Researcher: The target is a twin-arginine translocation signal domain-containing protein from Halobellus: MSRNHTPTRSELTRRRLLGAAAAGVSVGVAGCGAALDDAETTATVELSGIPNGLQRYRCTLSQDGEEPITAVDPVLVDGNEFQVVNGGVDSASVVVRAADLSGSVGAAEEPQVVFTVTFGGAVAPADVDLSVGVADDDGGASIPRDRWSVDVSEG

The starting binder is a nanobody, numbered sequentially: QVQLVESGGRLVQTGGSLRLSCAASGDTFGIFFMGWFRQAPGKEREFVAAIDLDFGWLYYADSVAGRFTISRDNAKNTVALQMNSLKPEDTAIYYCAALARTPSGKREKYWGQGTQVTVSS

This is the structural model for those sequences.
Amino acid sequence: MSRNHTPTRSELTRRRLLGAAAAGVSVGVAGCGAALDDAETTATVELSGIPNGLQRYRCTLSQDGEEPITAVDPVLVDGNEFQVVNGGVDSASVVVRAADLSGSVGAAEEPQVVFTVTFGGAVAPADVDLSVGVADDDGGASIPRDRWSVDVSEG
Amino acid sequence: QVQLVESGGRLVQTGGSLRLSCAASGDTFGIFFMGWFRQAPGKEREFVAAIDLDFGWLYYADSVAGRFTISRDNAKNTVALQMNSLKPEDTAIYYCAALARTPSGKREKYWGQGTQVTVSS
Repeated sequence: MSRNHTPTRSELTRRRLLGAAAAGVSVGVAGCGAALDDAETTATVELSGIPNGLQRYRCTLSQDGEEPITAVDPVLVDGNEFQVVNGGVDSASVVVRAADLSGSVGAAEEPQVVFTVTFGGAVAPADVDLSVGVADDDGGASIPRDRWSVDVSEG
Repeated sequence: QVQLVESGGRLVQTGGSLRLSCAASGDTFGIFFMGWFRQAPGKEREFVAAIDLDFGWLYYADSVAGRFTISRDNAKNTVALQMNSLKPEDTAIYYCAALARTPSGKREKYWGQGTQVTVSS
């Protein structure tokens, strides 16, 4: 086994991505010790609290760059009641909306993760923007923008 | 104080179509969402489709997107579910649901009694 055959770092996991060109490799488990996978970046969208619950939201998460999104994952509202309405996977931005139709989201004073967006490469926190359109609590009152935050970290 | 009545469930063949209807009555003033859930034997009740009555947004479960269409009758608090390209996996009791705001800033969820849809192979 040669050194150039085992590109110790940048290759394996992406190599899997590059392997997509060669063999349809997926970003995966496969014992690759997922430590070095092109430094994927996860933007975690949070609410500081939902003392009156969360009824619905529509958000845009965007970046200044062109790193493709590889995943968009609902957390607070059930996945079936969550929709990507523009952009998303393979795009640089996403518009999402969700509604708690199942009644699964209760009131909470502690911080809540609302949804996450994963980019396929490095994205600096300062380059990520969250725009909150509609955001209502269970009583129909607007949830203030200052309760929303985005934490950007390498995953 | 909201009553929901579903209609239209019946037996249909695979590939067929069916239209369900749900009419809301009573204190409908505060209703802001209406939609459909379903429950197959041995499974948990699952979301199918809904319409946001304030913004007109439509929501569909992945399993029905492209095959089912939810719509609202402008004249009444009535929603319909047009189901096309039906599959045996769509066999379930379909429940109408509505969410309404209360004066106290809470929400109430209302369920219909359900209508049976059976898709035969």

How does it sit?

Modeller: All structures and outcomes here are computed, not measured. CDR2 lies across the target's strands, with binder D52 and D54 forming salt bridges to target R56, and F55, W57 and Y59 packing alongside. Binder F33, F37, F47, A50 and L99 surround L101 on a target loop, while CDR3 reaches target D100 and D138.

Researcher: Does binding survive F to D at position 33 and K to G at 109 intact?

Modeller: No, predicted binding weakens greatly. In CDR1, F33 packs against target R56, A99 and L101; in CDR3, K109 hydrogen-bonds to the backbone of target L101 and S102. Neither new residue keeps a stable contact, and aspartate probably suits that greasy patch poorly.

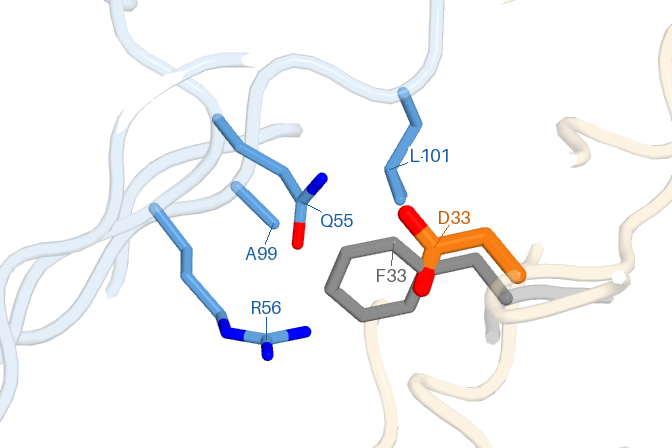
F to D at 33 beside target R56, A99 and L101, with old side chains gray, new ones orange and target residues blue. Throughout, dashed lines are the polar contacts of just the one model drawn; the discussion ignores those that don't recur across predictions.

Researcher: Can I order F to L at 55, L to I at 58, L to F at 99 and K to H at 106 without worrying about losing binding?

Modeller: No, binding is expected to drop. The first three keep their target partners, histidine loses only a glancing touch on target D138, and new contacts appear elsewhere. The contacts don't explain the decline.

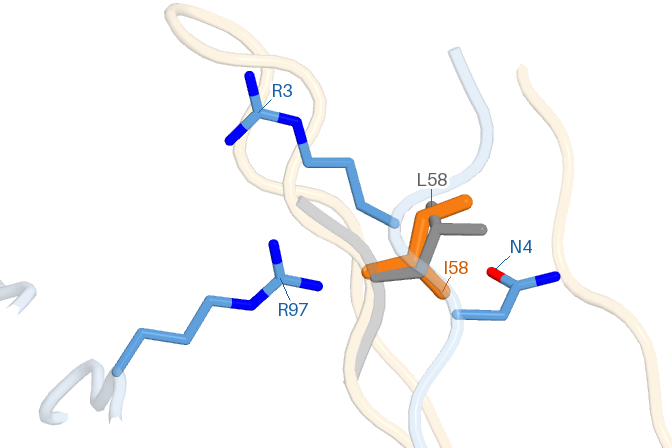
L to I at 58 near target R3, N4 and R97, with the old binder overlaid on the new pose.

Researcher: I need to at least match the working design, still our original. Do F to N at 32, F to Y at 33, L to S at 58 and Y to K at 59 clear that bar?

Modeller: No, the prediction falls far short, with no reliable placement on the target. The original residues touch target Q55, L101 and the strands bearing Q83 and R97, so several footholds change together and none can be singled out.

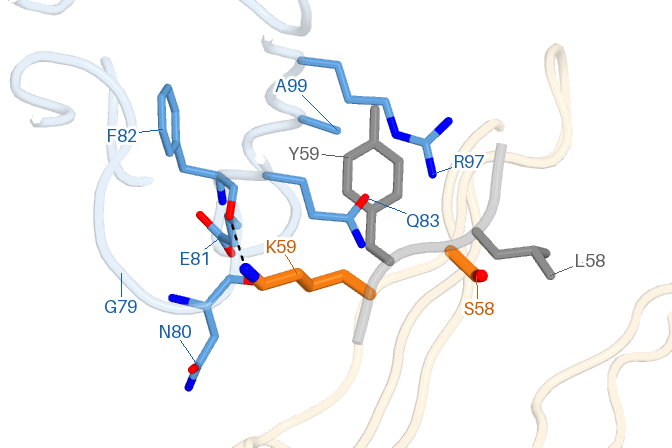
Y to K at 59 and L to S at 58 near target Q83, R97 and A99.

Researcher: Would Y to R at 59 with R to W at 101 count as affinity maturation?

Modeller: No, modelled affinity erodes sharply. Arginine hydrogen-bonds to the backbone of target N80 and F82 but gives up the tyrosine's packing on target R97, A98 and A99. Tryptophan gains packing on target Q55 and D138 to G140, apparently too little to compensate.

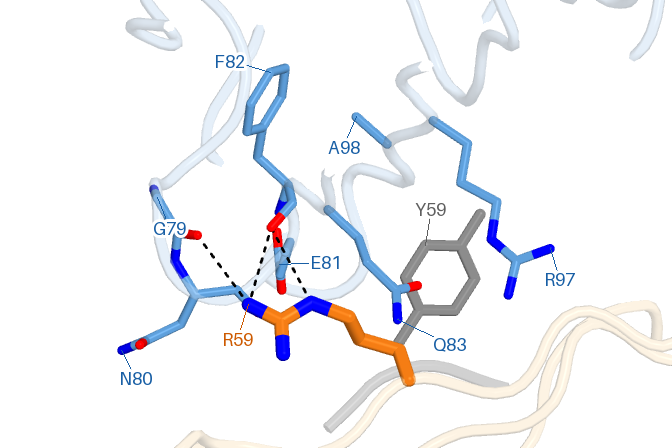
Y to R at 59 near target N80, F82, Q83 and R97.

Researcher: Is Y to R at 59 with R to K at 101 an improvement?

Modeller: No, a large predicted regression, with no trustworthy pose. Lysine retains the positive charge that sits near target R56, a mild change, so suspicion falls again on losing the ring of binder Y59.

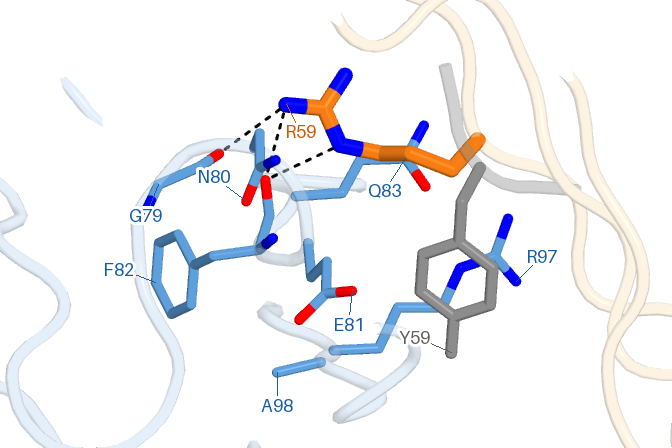
Y to R at 59 beside target Q83, R97 and A98.

Researcher: Does binding survive L to N at 99 and R to N at 107?

Modeller: Yes, it is predicted to stay about level, so the working design stands. N99 only grazes target L101, and N107 still packs on target D138 but loses the arginine's salt bridges to it and to target D100. Those exposed bridges may be worth little, since water competes for the charges.

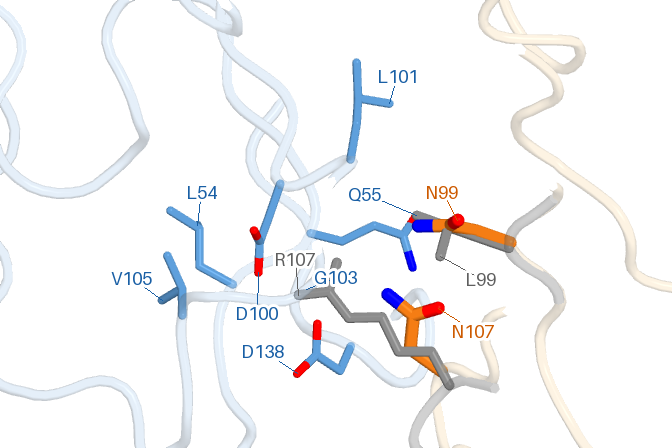
R to N at 107 and L to N at 99 near target D100, L101 and D138.

Researcher: Is it safe to order A to S at 50 with D to Y at 54?

Modeller: No, expect a steep drop. Serine still packs on target L101, but tyrosine hardly reaches target R56, where the aspartate forms a salt bridge. Losing that pairing is a plausible cause, though a hydroxyl against leucine could also cost something.

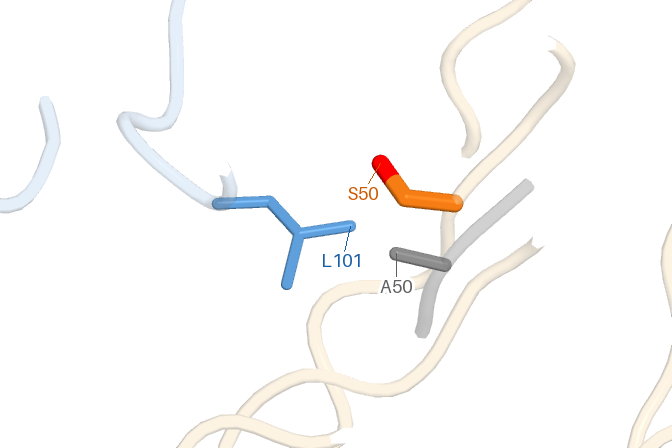
A to S at 50 beside target L101.

Researcher: Does D to W at 52 with R to S at 107 clear the working design's bar?

Modeller: No, it falls far short in the prediction and finds no convincing pose. Given round 6, binder R107 looks replaceable. The likelier trouble is a bulky, neutral ring where binder D52 pairs with target R56.

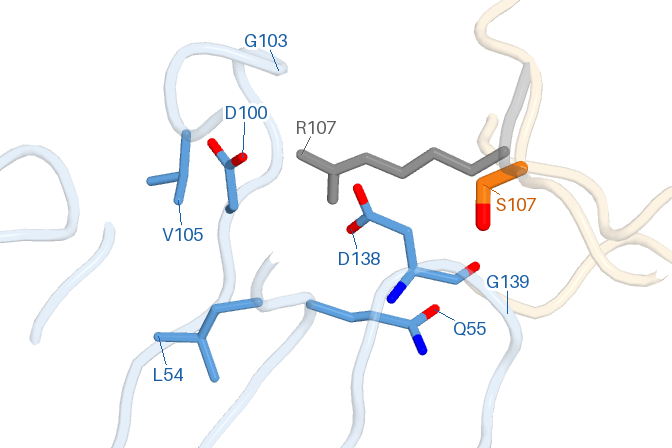
R to S at 107 near target D100 and D138, with the variant overlaid on the earlier pose.

Researcher: Would L to I at 99, K to G at 106, R to N at 107 and K to H at 109 mature affinity?

Modeller: No, computed affinity stays roughly flat, and we keep the original. I99 maintains packing on target L101, G106 skims target D138 and G139, N107 exchanges its salt bridges for a hydrogen bond to target Q55, and H109 retains one to the target's L101 backbone. This part of CDR3 seems tolerant.

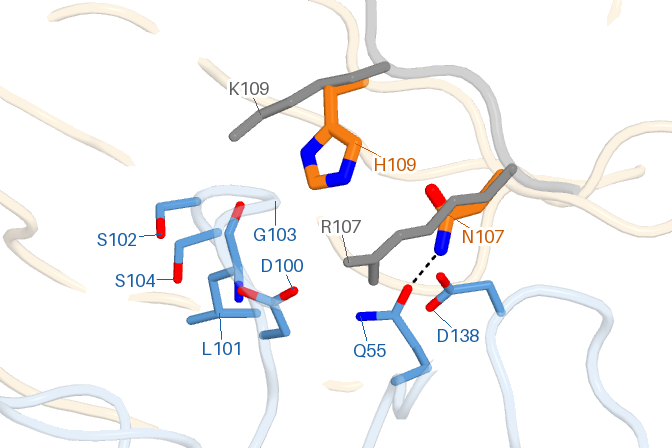
R to N at 107 and K to H at 109 near target Q55, L101 and D138.

Researcher: Do D to Q at 52 and G to Y at 105 improve binding?

Modeller: No, predicted binding regresses badly, and the pose is uncertain. Glutamine removes a charge facing target R56. Binder G105 bonds backbone to backbone with target G139, a close approach that tyrosine might obstruct. Either could be responsible.

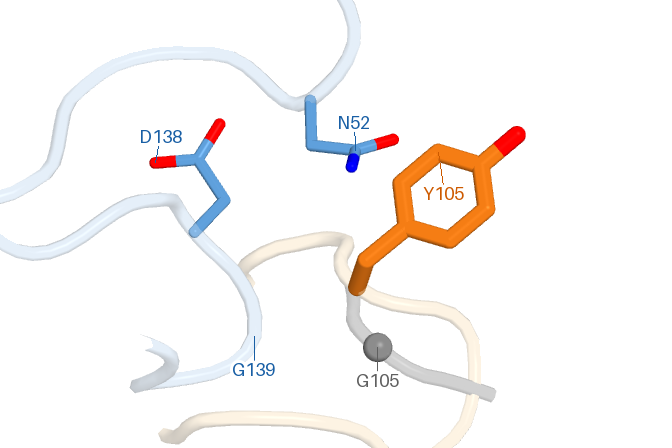
G to Y at 105 near target N52, D138 and G139.

Researcher: Does binding come through F to I at 32, F to S at 33, R to P at 107 and K to G at 109 intact?

Modeller: No, it weakens in the model, and the binder shifts. I32 keeps target Q55, but S33 retains only target L101, P107 loses the salt bridges and G109 loses contact. Binder L58 and Y59 also leave target R97, so the cost may be spread widely.

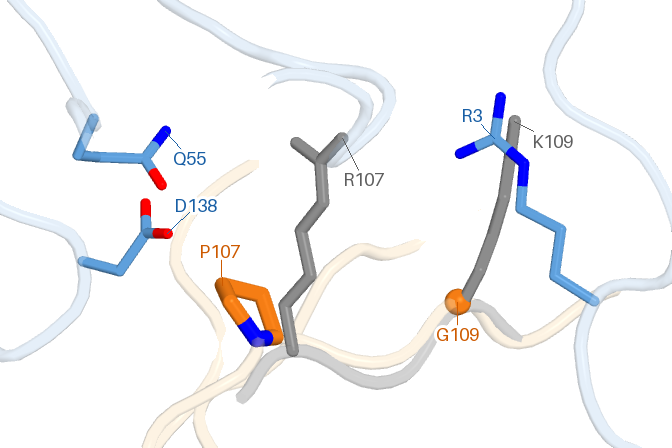
R to P at 107 and K to G at 109 near target R3, Q55 and D138, with the old binder overlaid on the new pose.

Researcher: Can I order W to H at 57 with R to V at 107 without worry?

Modeller: No, predicted binding drops heavily. Binder W57 spans target R58, R97 and V134, while histidine reaches only R97. Valine keeps packing on target D138, as the tolerated asparagine does, so the smaller ring is the likelier cause.

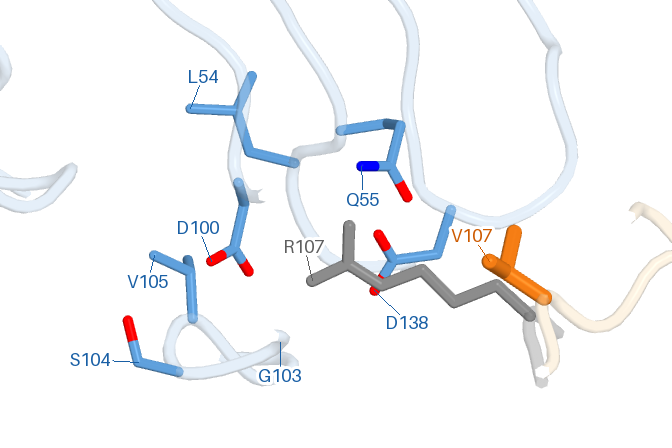
R to V at 107 near target D100 and D138.

Researcher: Are F to T at 32 and R to M at 101 at least as good as the working design?

Modeller: Yes, they roughly match it in the prediction, without displacing it. Threonine hydrogen-bonds to target Q55 instead of packing on it. Methionine removes a positive charge near target R56 and packs on target G139. Neither original side chain seems essential.

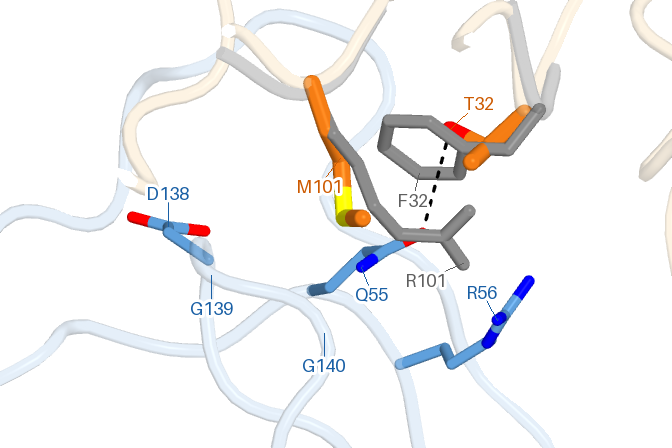
R to M at 101 and F to T at 32 near target Q55, R56 and G139.

Researcher: Would F to N at 32 with F to Y at 55 be affinity-maturing?

Modeller: Yes, predicted affinity rises, and this becomes the working design. Asparagine hydrogen-bonds to target Q55, and tyrosine preserves the ring's packing on target R56 and V134. Binder D52 and W57 also gain packing on that arginine. A snugger fit there may help, but neither replacement is tested alone.

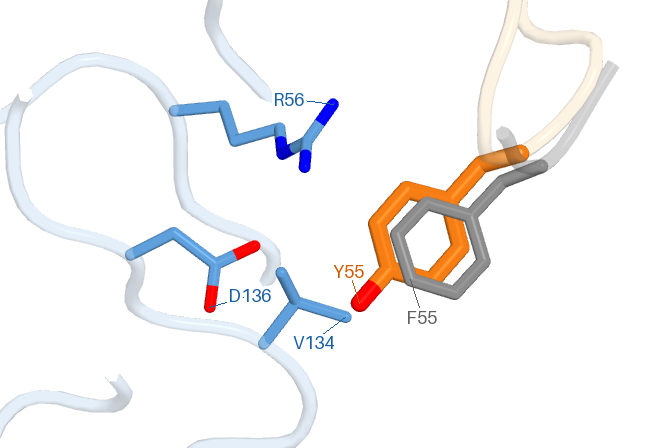
F to Y at 55 beside target R56, V134 and D136.

Researcher: From there, are F to L at 33 and L to T at 58 an improvement?

Modeller: Yes, a predicted improvement, and both carry forward. L33 keeps the packing on target A99 and L101, while position 58 loses its backbone hydrogen bonds to target Q83 and R97. In the binder's framework, F37 gains packing on target L101 and S102, and F47 trades target L101 for E81. The target loop may settle better, though the contacts give no clear cause.

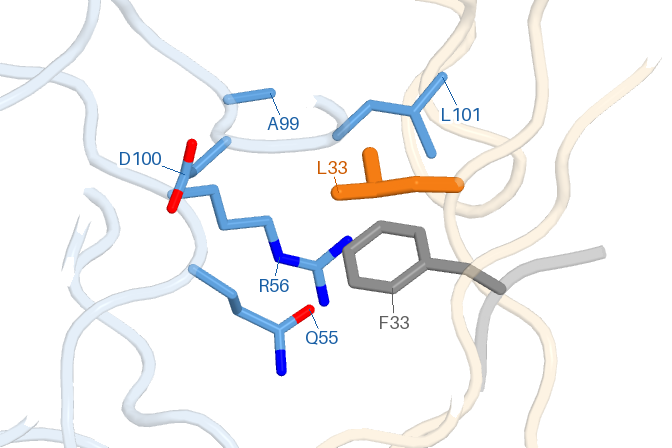
F to L at 33 beside target A99 and L101.

Researcher: Does binding survive Y to V at 55 and K to S at 109?

Modeller: No, it is predicted to weaken. Valine loses target V134 and scarcely meets target R56; serine loses the backbone hydrogen bonds to target L101 and S102. Together with round 2, this hints that position 55 prefers a ring.

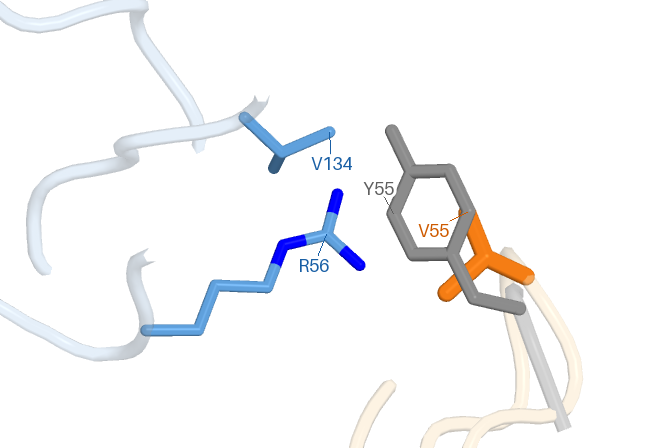
Y to V at 55 beside target R56 and V134.

Researcher: Can I safely order L to R at 99, R to I at 101, R to S at 107 and K to L at 109?

Modeller: Yes, binding is expected to improve, making this the working design. R99 still packs on target L101 and takes over binder R107's salt bridges to target D100 and D138. I101 packs on target G139 without a like charge near target R56. S107 rests on target D138, and L109 gives up the lysine's hydrogen bonds. Relocating the charge may help, but the replacements share the credit.

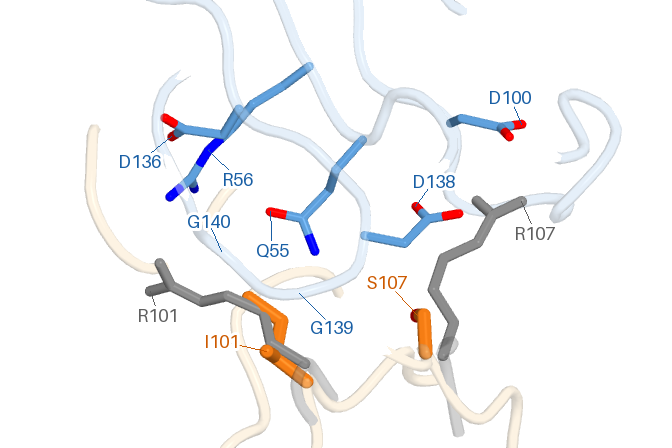
R to I at 101 and R to S at 107 near target R56, D100, D138 and G139.

Researcher: Which design is best overall?

Modeller: This one, combining rounds 14, 15 and 17, has a confidently modelled interface and is predicted to bind far better than the start: QVQLVESGGRLVQTGGSLRLSCAASGDTFGINLMGWFRQAPGKEREFVAAIDLDYGWTYYADSVAGRFTISRDNAKNTVALQMNSLKPEDTAIYYCAARAITPSGKSELYWGQGTQVTVSS

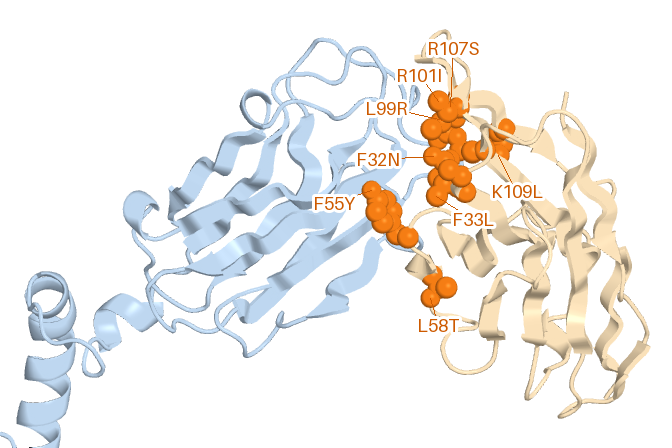
The final complex, target pale blue and binder pale orange, with side chains that differ from the start as orange spheres.

Researcher: What does this target want from a binder?

Modeller: Since the replacements come in groups, these are inferences. The predictions favor aspartates at binder 52 and 54 facing target R56, with aromatics at 55, 57 and 59 covering the strands. They favor leucine at 33, helping F37 and A50 enclose target L101, and asparagine at 32 for target Q55. CDR3 is more forgiving, and does best with arginine at 99 toward target D100 and D138, a neutral residue at 101 and a small one at 107. They disfavor neutralizing either aspartate, shrinking W57, putting a positive charge at 59 or making 33 polar.